# Mutations at the interface of a minibinder and a DUF469 protein

A methionine on an exposed strand lay at the heart of the site on the target, a DUF469 family protein from Pseudomonadota. A 64-residue minibinder paired its third strand with that strand, flanked by its second helix and a loop. All structures and changes in binding were computed; none was measured.

Target: MSALDAVSRRRISKLNPRQRKKLHVAEYQELGFDIHVTFKAPLDDAAMTAFINDTLDYADQRGWMLGGLGGHLPLTETSAFVCKAARGSLGEEDRDAFVAWFKARADVATATADALVDVWHGWLE

Starting binder: MKEEMKEALKELKKKVKNPEAIEKAQRFLSQIEAKEITFDFNGKPVLYFKDEDGNIISFLYVPR

Predicted complex (target, then binder):
């Protein structure tokens, strides 16, 4: 346990529920994940657009935010960060289902996701 | 580029009412280095970000 982790836990234990909610800690922690995708063949502009639109539809149907999916054309790989738009966490089931959805696409060669990370505090590394 | 970030956030607030989502979007925007920020990608209400060479380096989608 690092000194920062120990200090953070002590400070969180002294917060009331409203403070914990405002700071997105303890029971109000929100988790998301990164997705990494490679394509069977480099995507041109039209293929990239189709891939992006389909991925945005998937996220929209579930109330998820997406950040990423960019890259240089012709696109050989891409990545994105995924989290809920509303309060709350994505789970391992959400992550695994999204990976499976990517793998089912005709244009995708590989898809993987990273471990769940804190939406609010995990980006400051 | 701060001017473009302010405009992007203004456009996002027109379409997204959830303050939690706006706060998350502001967080994402503070982490990205972009030369250009545009709202609307092929008819979808999404922000996308370009680098100095015109490459789209990222999108930000926030559901309504």
């Amino acid at each position: 346990m690092s000194a920062l982790d120990a200090v953070s836990r002590r400070r969180i234990s002294k917060l009331n529920p409203r403070q914990r909610k405002k700071l997105h800690v303890a029971e109000y922690q929100e988790l998301g994940f990164d997705i990494h995708v490679t394509f069977k063949a480099p995507l041109d502009d039209a293929a990239m657009t189709a891939f992006i639109n389909d991925t945005l539809d998937y996220a929209d149907q579930r109330g998820w935010m997406l950040g990423g999916l960019g890259g240089h054309l012709p696109l050989t790989e891409t990545s994105a960060f995924v989290c809920k738009a509303a309060r709350g966490s994505l789970g391992e089931e959400d992550r695994d289902a999204f990976v499976a959805w990517f793998k089912a696409r005709a244009d995708v060669a590989t898809a993987t996701a990273d471990a769940l990370v804190d939406v609010w505090h995990g980006w400051l590394e | 580029m701060k001017e473009e970030m302010k405009e992007a956030l203004k456009e996002l607030k027109k379409k997204v009412k959830n303050p939690e989502a706006i706060e998350k979007a502001q967080r994402f925007l503070s982490q990205i280095e972009a030369k250009e920020i545009t709202f609307d990608f092929n008819g979808k209400p999404v922000l996308y970000f370009k680098d100095e060479d015109g490459n789209i380096i990222s999108f930000l989608y926030v559901p309504r």

Each mutant was compared with the baseline, the best design up to that point.

## The second helix and surrounding loops

The first mutant had isoleucine in place of Phe28, which lay against target Gly67 and Trp123, and serine in place of Asn55, which hydrogen-bonded to target His72. It was predicted to bind more weakly. Serine kept that bond, whereas isoleucine only grazed the target, suggesting that the lost aromatic packing mattered.

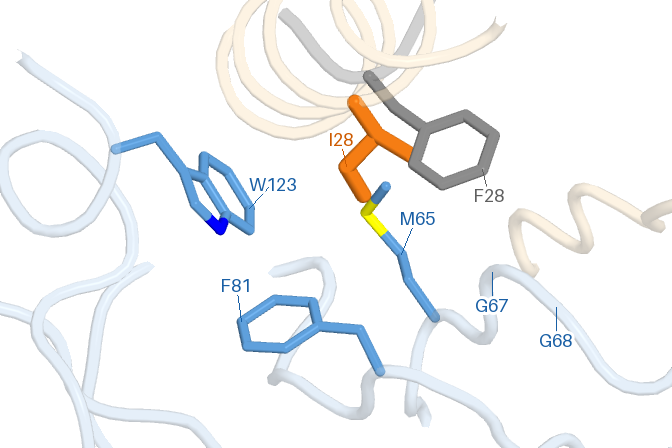
Isoleucine (orange) in place of Phe28 (gray), with target residues including Gly67 and Trp123 in blue. The close-ups each come from a single predicted structure, whose polar contacts are dashed; only those that persist from model to model count as bonds in the text.

Next came lysine in place of Arg27, which touched target Trp120 and Trp123; proline in place of Phe41, which touched target Thr49 and Ile52; and asparagine in place of the noncontacting Asp53. Predicted binding was essentially unchanged. Lysine retained only Trp120, and binder positions 41 and 44 lost their contacts, leaving the tolerance unexplained.

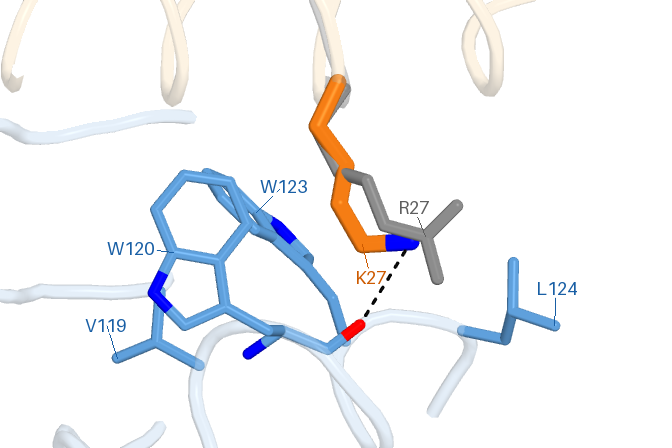
Lysine in place of Arg27, beside target Trp120 and Trp123.

Tyrosine in place of Asp51, which brushed target His72, accompanied isoleucine in place of Pro63, which nestled against target Gly63, Trp64, Met65 and Ala85. The calculation disfavored the pair. Tyrosine made no stable contact and isoleucine only marginal ones, so proline's compact ring probably fitted better.

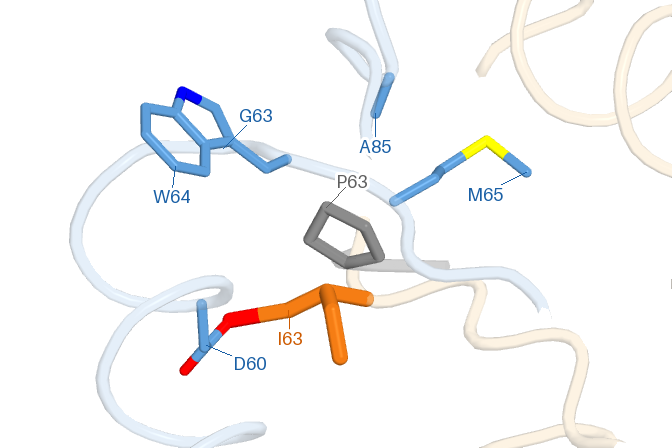
Isoleucine in place of Pro63, near target Gly63, Trp64, Met65 and Ala85.

Another mutant had valine in place of Arg27, partner of both target tryptophans, leucine in place of Val46, which grazed target Leu56, and histidine in place of Leu60, which grazed target Met65 and Leu66. It was expected to be a much weaker binder. Leucine rested on Leu56, but valine lost Trp123 and the bond to Trp120's backbone. That loss, or polar histidine beside Met65, may have been costly.

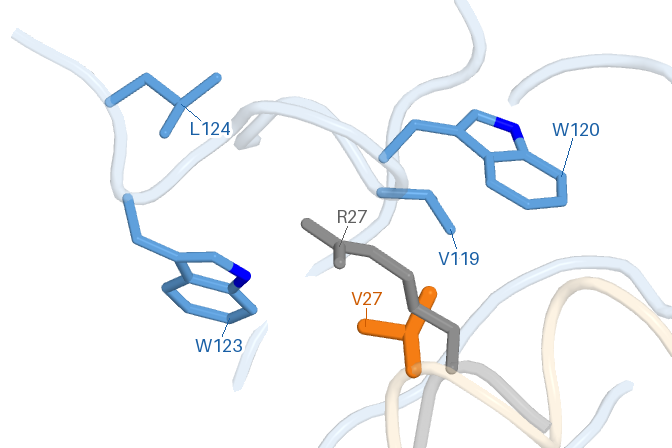
Valine in place of Arg27, beside target Trp120 and Trp123.

Lysine in place of Ala21, phenylalanine in place of Glu23 and leucine in place of Asn42 altered residues touching target Ala85, Trp120 and, faintly, Thr49, respectively. The calculation showed no clear preference. Leucine packed against target Thr49 and Asn53, perhaps offsetting the backbone bond lost between position 21 and Ala85.

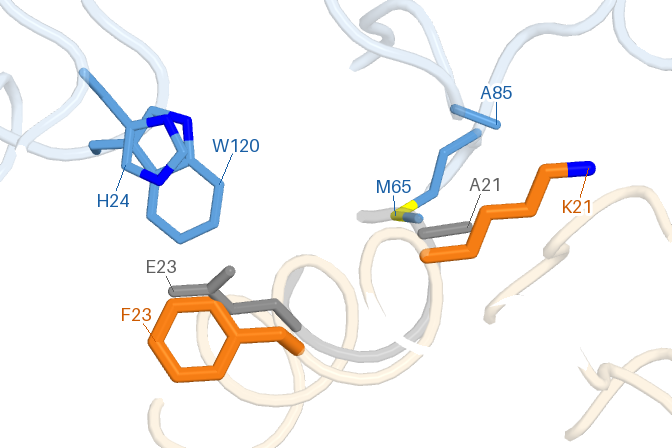
Lysine in place of Ala21 and phenylalanine in place of Glu23, near target Ala85 and Trp120.

## The paired strand and the helix's charged end

Glutamine in place of Glu20, which formed a salt bridge with target Arg87, was combined with asparagine in place of both Phe59, which covered target Ile52 and Leu69, and Pro63, which sat against target Trp64 and its neighbors. The mutant was strongly disfavored by the calculation. Both asparagines made hydrogen bonds, which apparently could not repay the lost nonpolar packing and salt bridge.

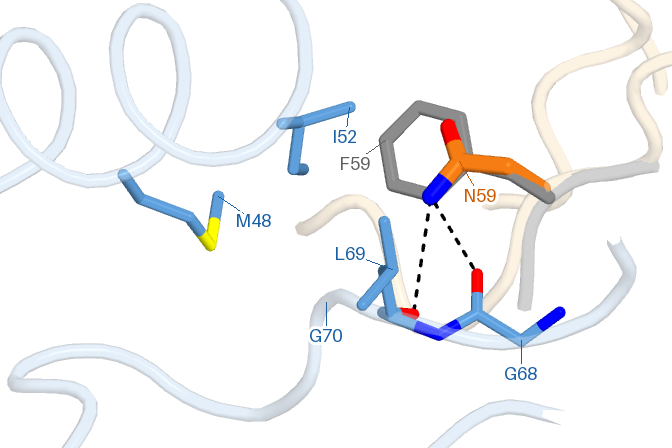
Asparagine in place of Phe59, near target Ile52, Gly68 and Leu69.

The next mutant had isoleucine in place of Lys24, which bridged to target Glu30 and bonded to the Lys84 and Ala86 backbone, and methionine in place of Ala25, which skimmed target Met65. It was predicted to bind about as tightly. Both new residues packed against Met65, and methionine reached target Leu66 and Phe81, possibly compensating for the lost polar contacts.

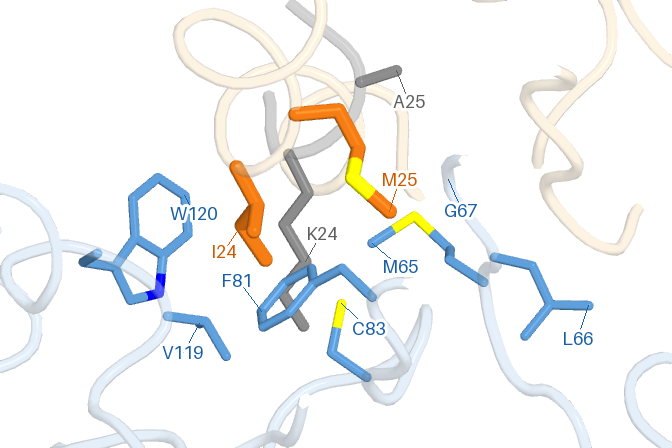
Isoleucine in place of Lys24 and methionine in place of Ala25, near target Met65 and Phe81.

Aspartate in place of Glu20 and arginine in place of Lys24 changed the partners of target Arg87 and Glu30. The calculation neither favored nor disfavored them. Both salt bridges survived, consistent with the conserved charges.

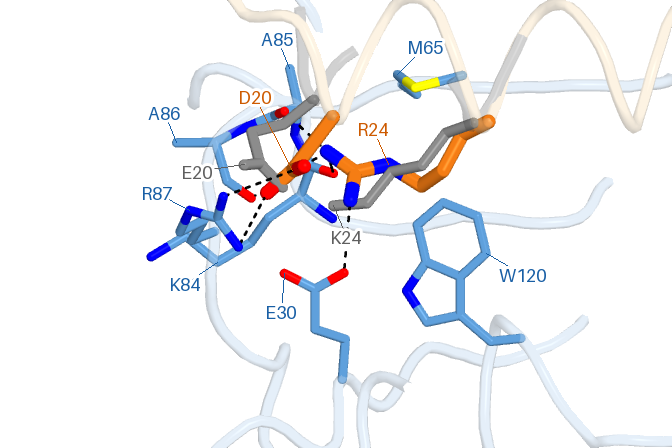
Arginine in place of Lys24 and aspartate in place of Glu20, near target Glu30 and Arg87.

Isoleucine in place of Glu20, which paired with target Arg87 but also approached target Glu30, came with lysine in place of Glu23, which leaned on target Trp120. This mutant was predicted to bind more tightly and became the baseline. Isoleucine still touched Arg87, while lysine kept Trp120 and hydrogen-bonded to target His24. That bond or reduced negative charge near Glu30 may have helped.

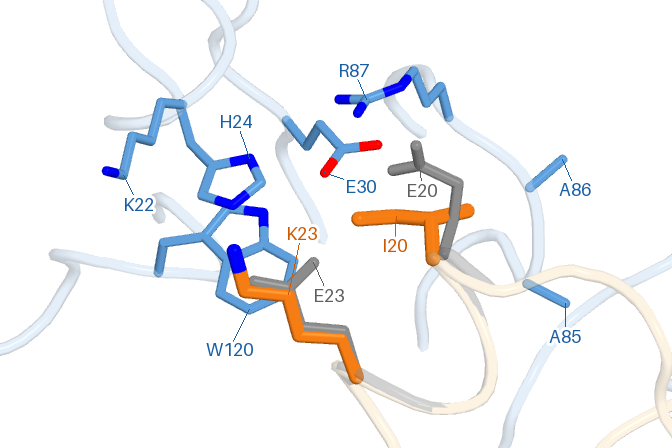
Isoleucine in place of Glu20 and lysine in place of Glu23, near target His24, Glu30, Arg87 and Trp120.

This baseline received tyrosine in place of Ile20, which touched target Arg87; lysine in place of Arg27, which lay on the target tryptophans; and tyrosine in place of Phe59, which covered target Ile52 and Leu69. Weaker binding was predicted. Tyr20 bonded to target His24, Glu30 and Arg87, and Tyr59 preserved the old contacts, but binder positions 21 and 27 lost bonds to the target backbone. Burying new hydroxyl groups may also have carried a cost.

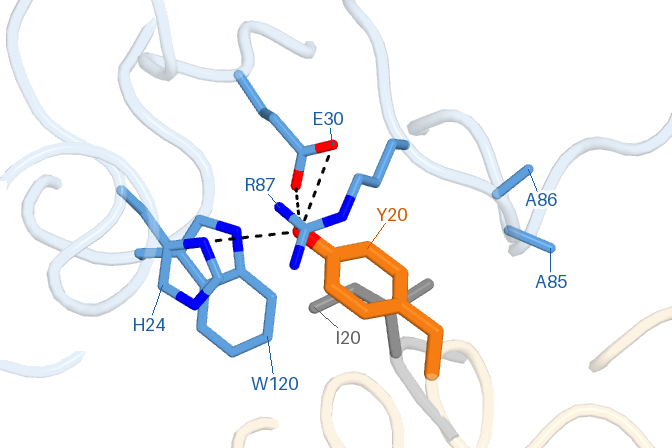
Tyrosine in place of Ile20, among target His24, Glu30 and Arg87.

Isoleucine in place of Lys24, the partner of target Glu30, was now paired with methionine in place of Leu60, which rested on target Met65. The mutant was predicted to bind far more weakly. Isoleucine lay against target Phe81 and Trp123, methionine met target Gly67, and binder residues 20 and 21 lost their contacts. The helix apparently shifted, having neither lysine's anchoring bonds nor the earlier Met25 packing.

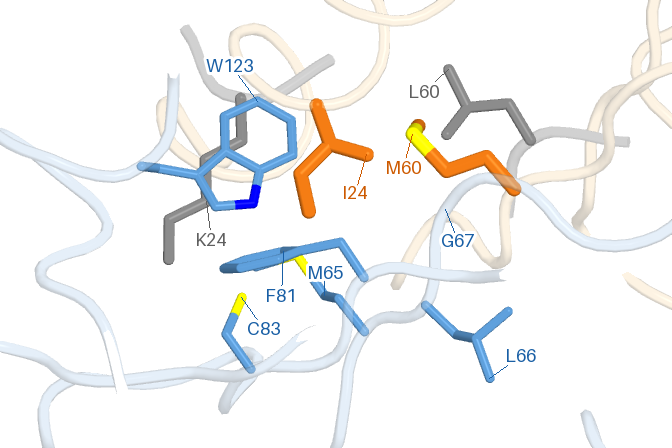
Isoleucine in place of Lys24 and methionine in place of Leu60, near target Gly67, Phe81 and Trp123, with the old binder overlaid on the new pose.

## The flanks of the paired strand

Glutamate in place of Ile20, beside target Arg87, and lysine in place of Arg27, on the target tryptophans, joined arginine in place of Lys44, which touched target Asn53, Leu56 and Asp57. The calculation favored this mutant, making it the baseline. Glu20 regained its salt bridge and bonded to target His24, Lys27 touched only Trp120, and Arg44 kept the Asp57 bridge while binder Val46 settled against Leu56. Gains on either flank could have been responsible.

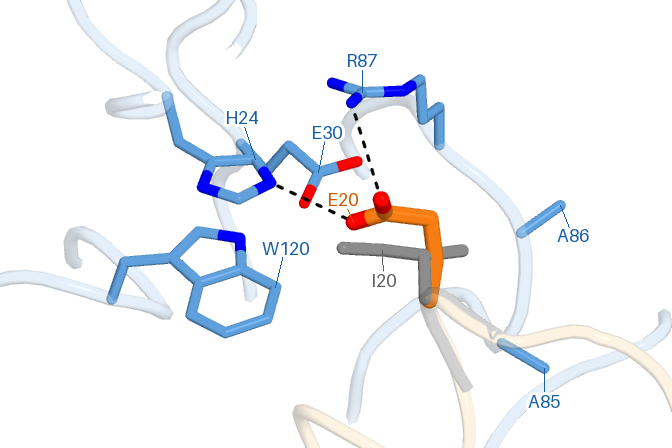
Glutamate in place of Ile20, near target His24, Glu30 and Arg87.

Glutamine in place of Asn42, which brushed target Thr49, was tested with asparagine in place of Pro63, which fitted against target residues 63–65 and Ala85. The result was expected to be a weaker binder. Glutamine made only glancing contacts, and asparagine traded proline's packing for contact and a hydrogen bond with target Asp60, probably a poor exchange.

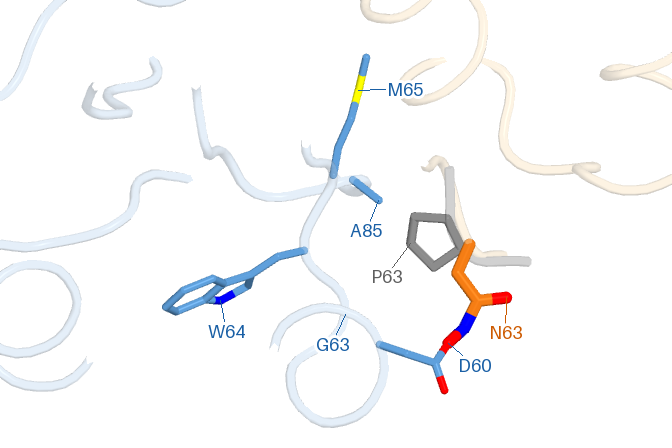
Asparagine in place of Pro63, near target Asp60, Trp64 and Met65.

Lysine in place of Gln31, by then without a stable contact, accompanied aspartate in place of Asn42, which grazed target Thr49. Tighter binding was predicted, and both mutations entered the baseline. Lysine bonded to the backbone of target Trp123 and touched Leu124, while aspartate and binder Arg44 both bonded to target Asn53. These additions plausibly secured the interface's edges.

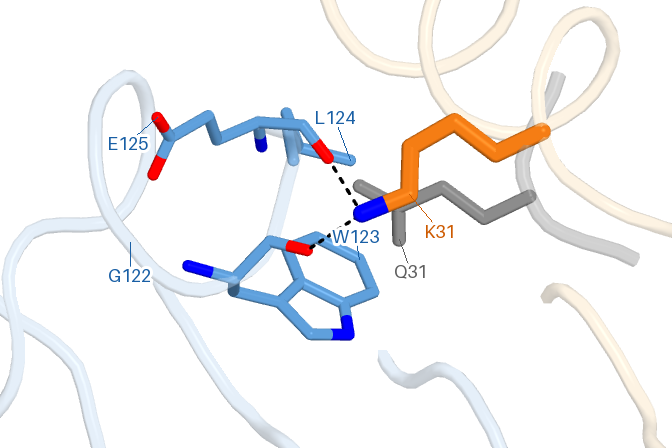
Lysine in place of Gln31, beside target Trp123 and Leu124.

Lysine in place of Glu11 and threonine in place of Ile32 changed noncontacting residues, alongside aspartate in place of Asn18, which skimmed target Ala85 and Ala86. The calculation strongly disfavored the combination. Contacts at these positions were unchanged, and modest rearrangements elsewhere did not explain so large an effect.

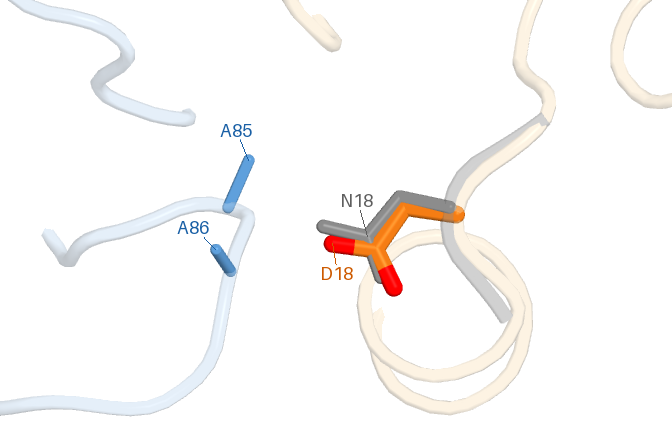
Aspartate in place of Asn18, near target Ala85 and Ala86.

Tyrosine in place of the noncontacting Lys50 came with alanine in place of Ser58, which hydrogen-bonded to the backbone of target Gly68. Much weaker binding was predicted. Tyrosine found no stable partner, and alanine touched Gly68 without bonding. The missing hydroxyl was a likely cause, though it was not tested alone.

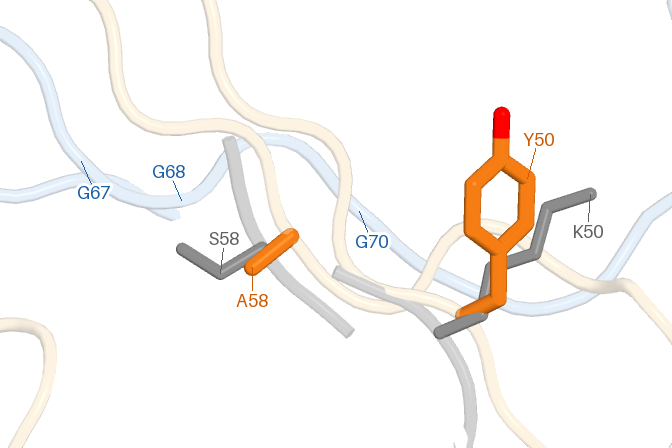
Alanine in place of Ser58 and tyrosine in place of Lys50, with target Gly67, Gly68 and Gly70.

## The whole interface

The best design carried lysine in place of Glu23, Arg27 and Gln31, aspartate in place of Asn42, and arginine in place of Lys44. It was predicted to bind far more tightly than the starting binder, with a confidently modelled interface.

Final binder: MKEEMKEALKELKKKVKNPEAIKKAQKFLSKIEAKEITFDFDGRPVLYFKDEDGNIISFLYVPR

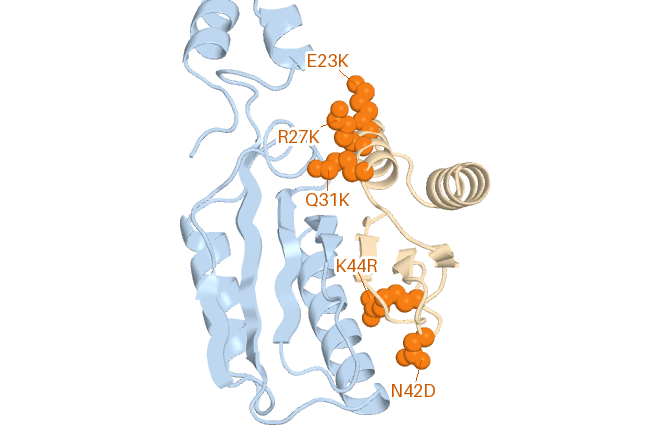
The final complex, with the target pale blue, the binder pale orange and side chains that differ from the start as orange spheres.

Because mutations came in groups, preferences at single positions remained inferences. The predictions favored a binder strand paired with the target's backbone, with a small hydrogen-bonding serine at 58, an aromatic ring at 59 over target Ile52 and Leu69, and proline at 63. On the helix, they favored a positive side chain at 24 facing target Glu30, phenylalanine at 28, and lysines at 23, 27 and 31 along the target's tryptophan-bearing tail. In the loop, they favored Asp42 and Arg44, reaching target Asn53 and Asp57. They disfavored combinations that exchanged nonpolar packing at 59 or 63 for hydrogen bonds, put β-branched residues at 27 or 28, deleted the Ser58 hydroxyl, or removed the charge at 24 without compensating packing.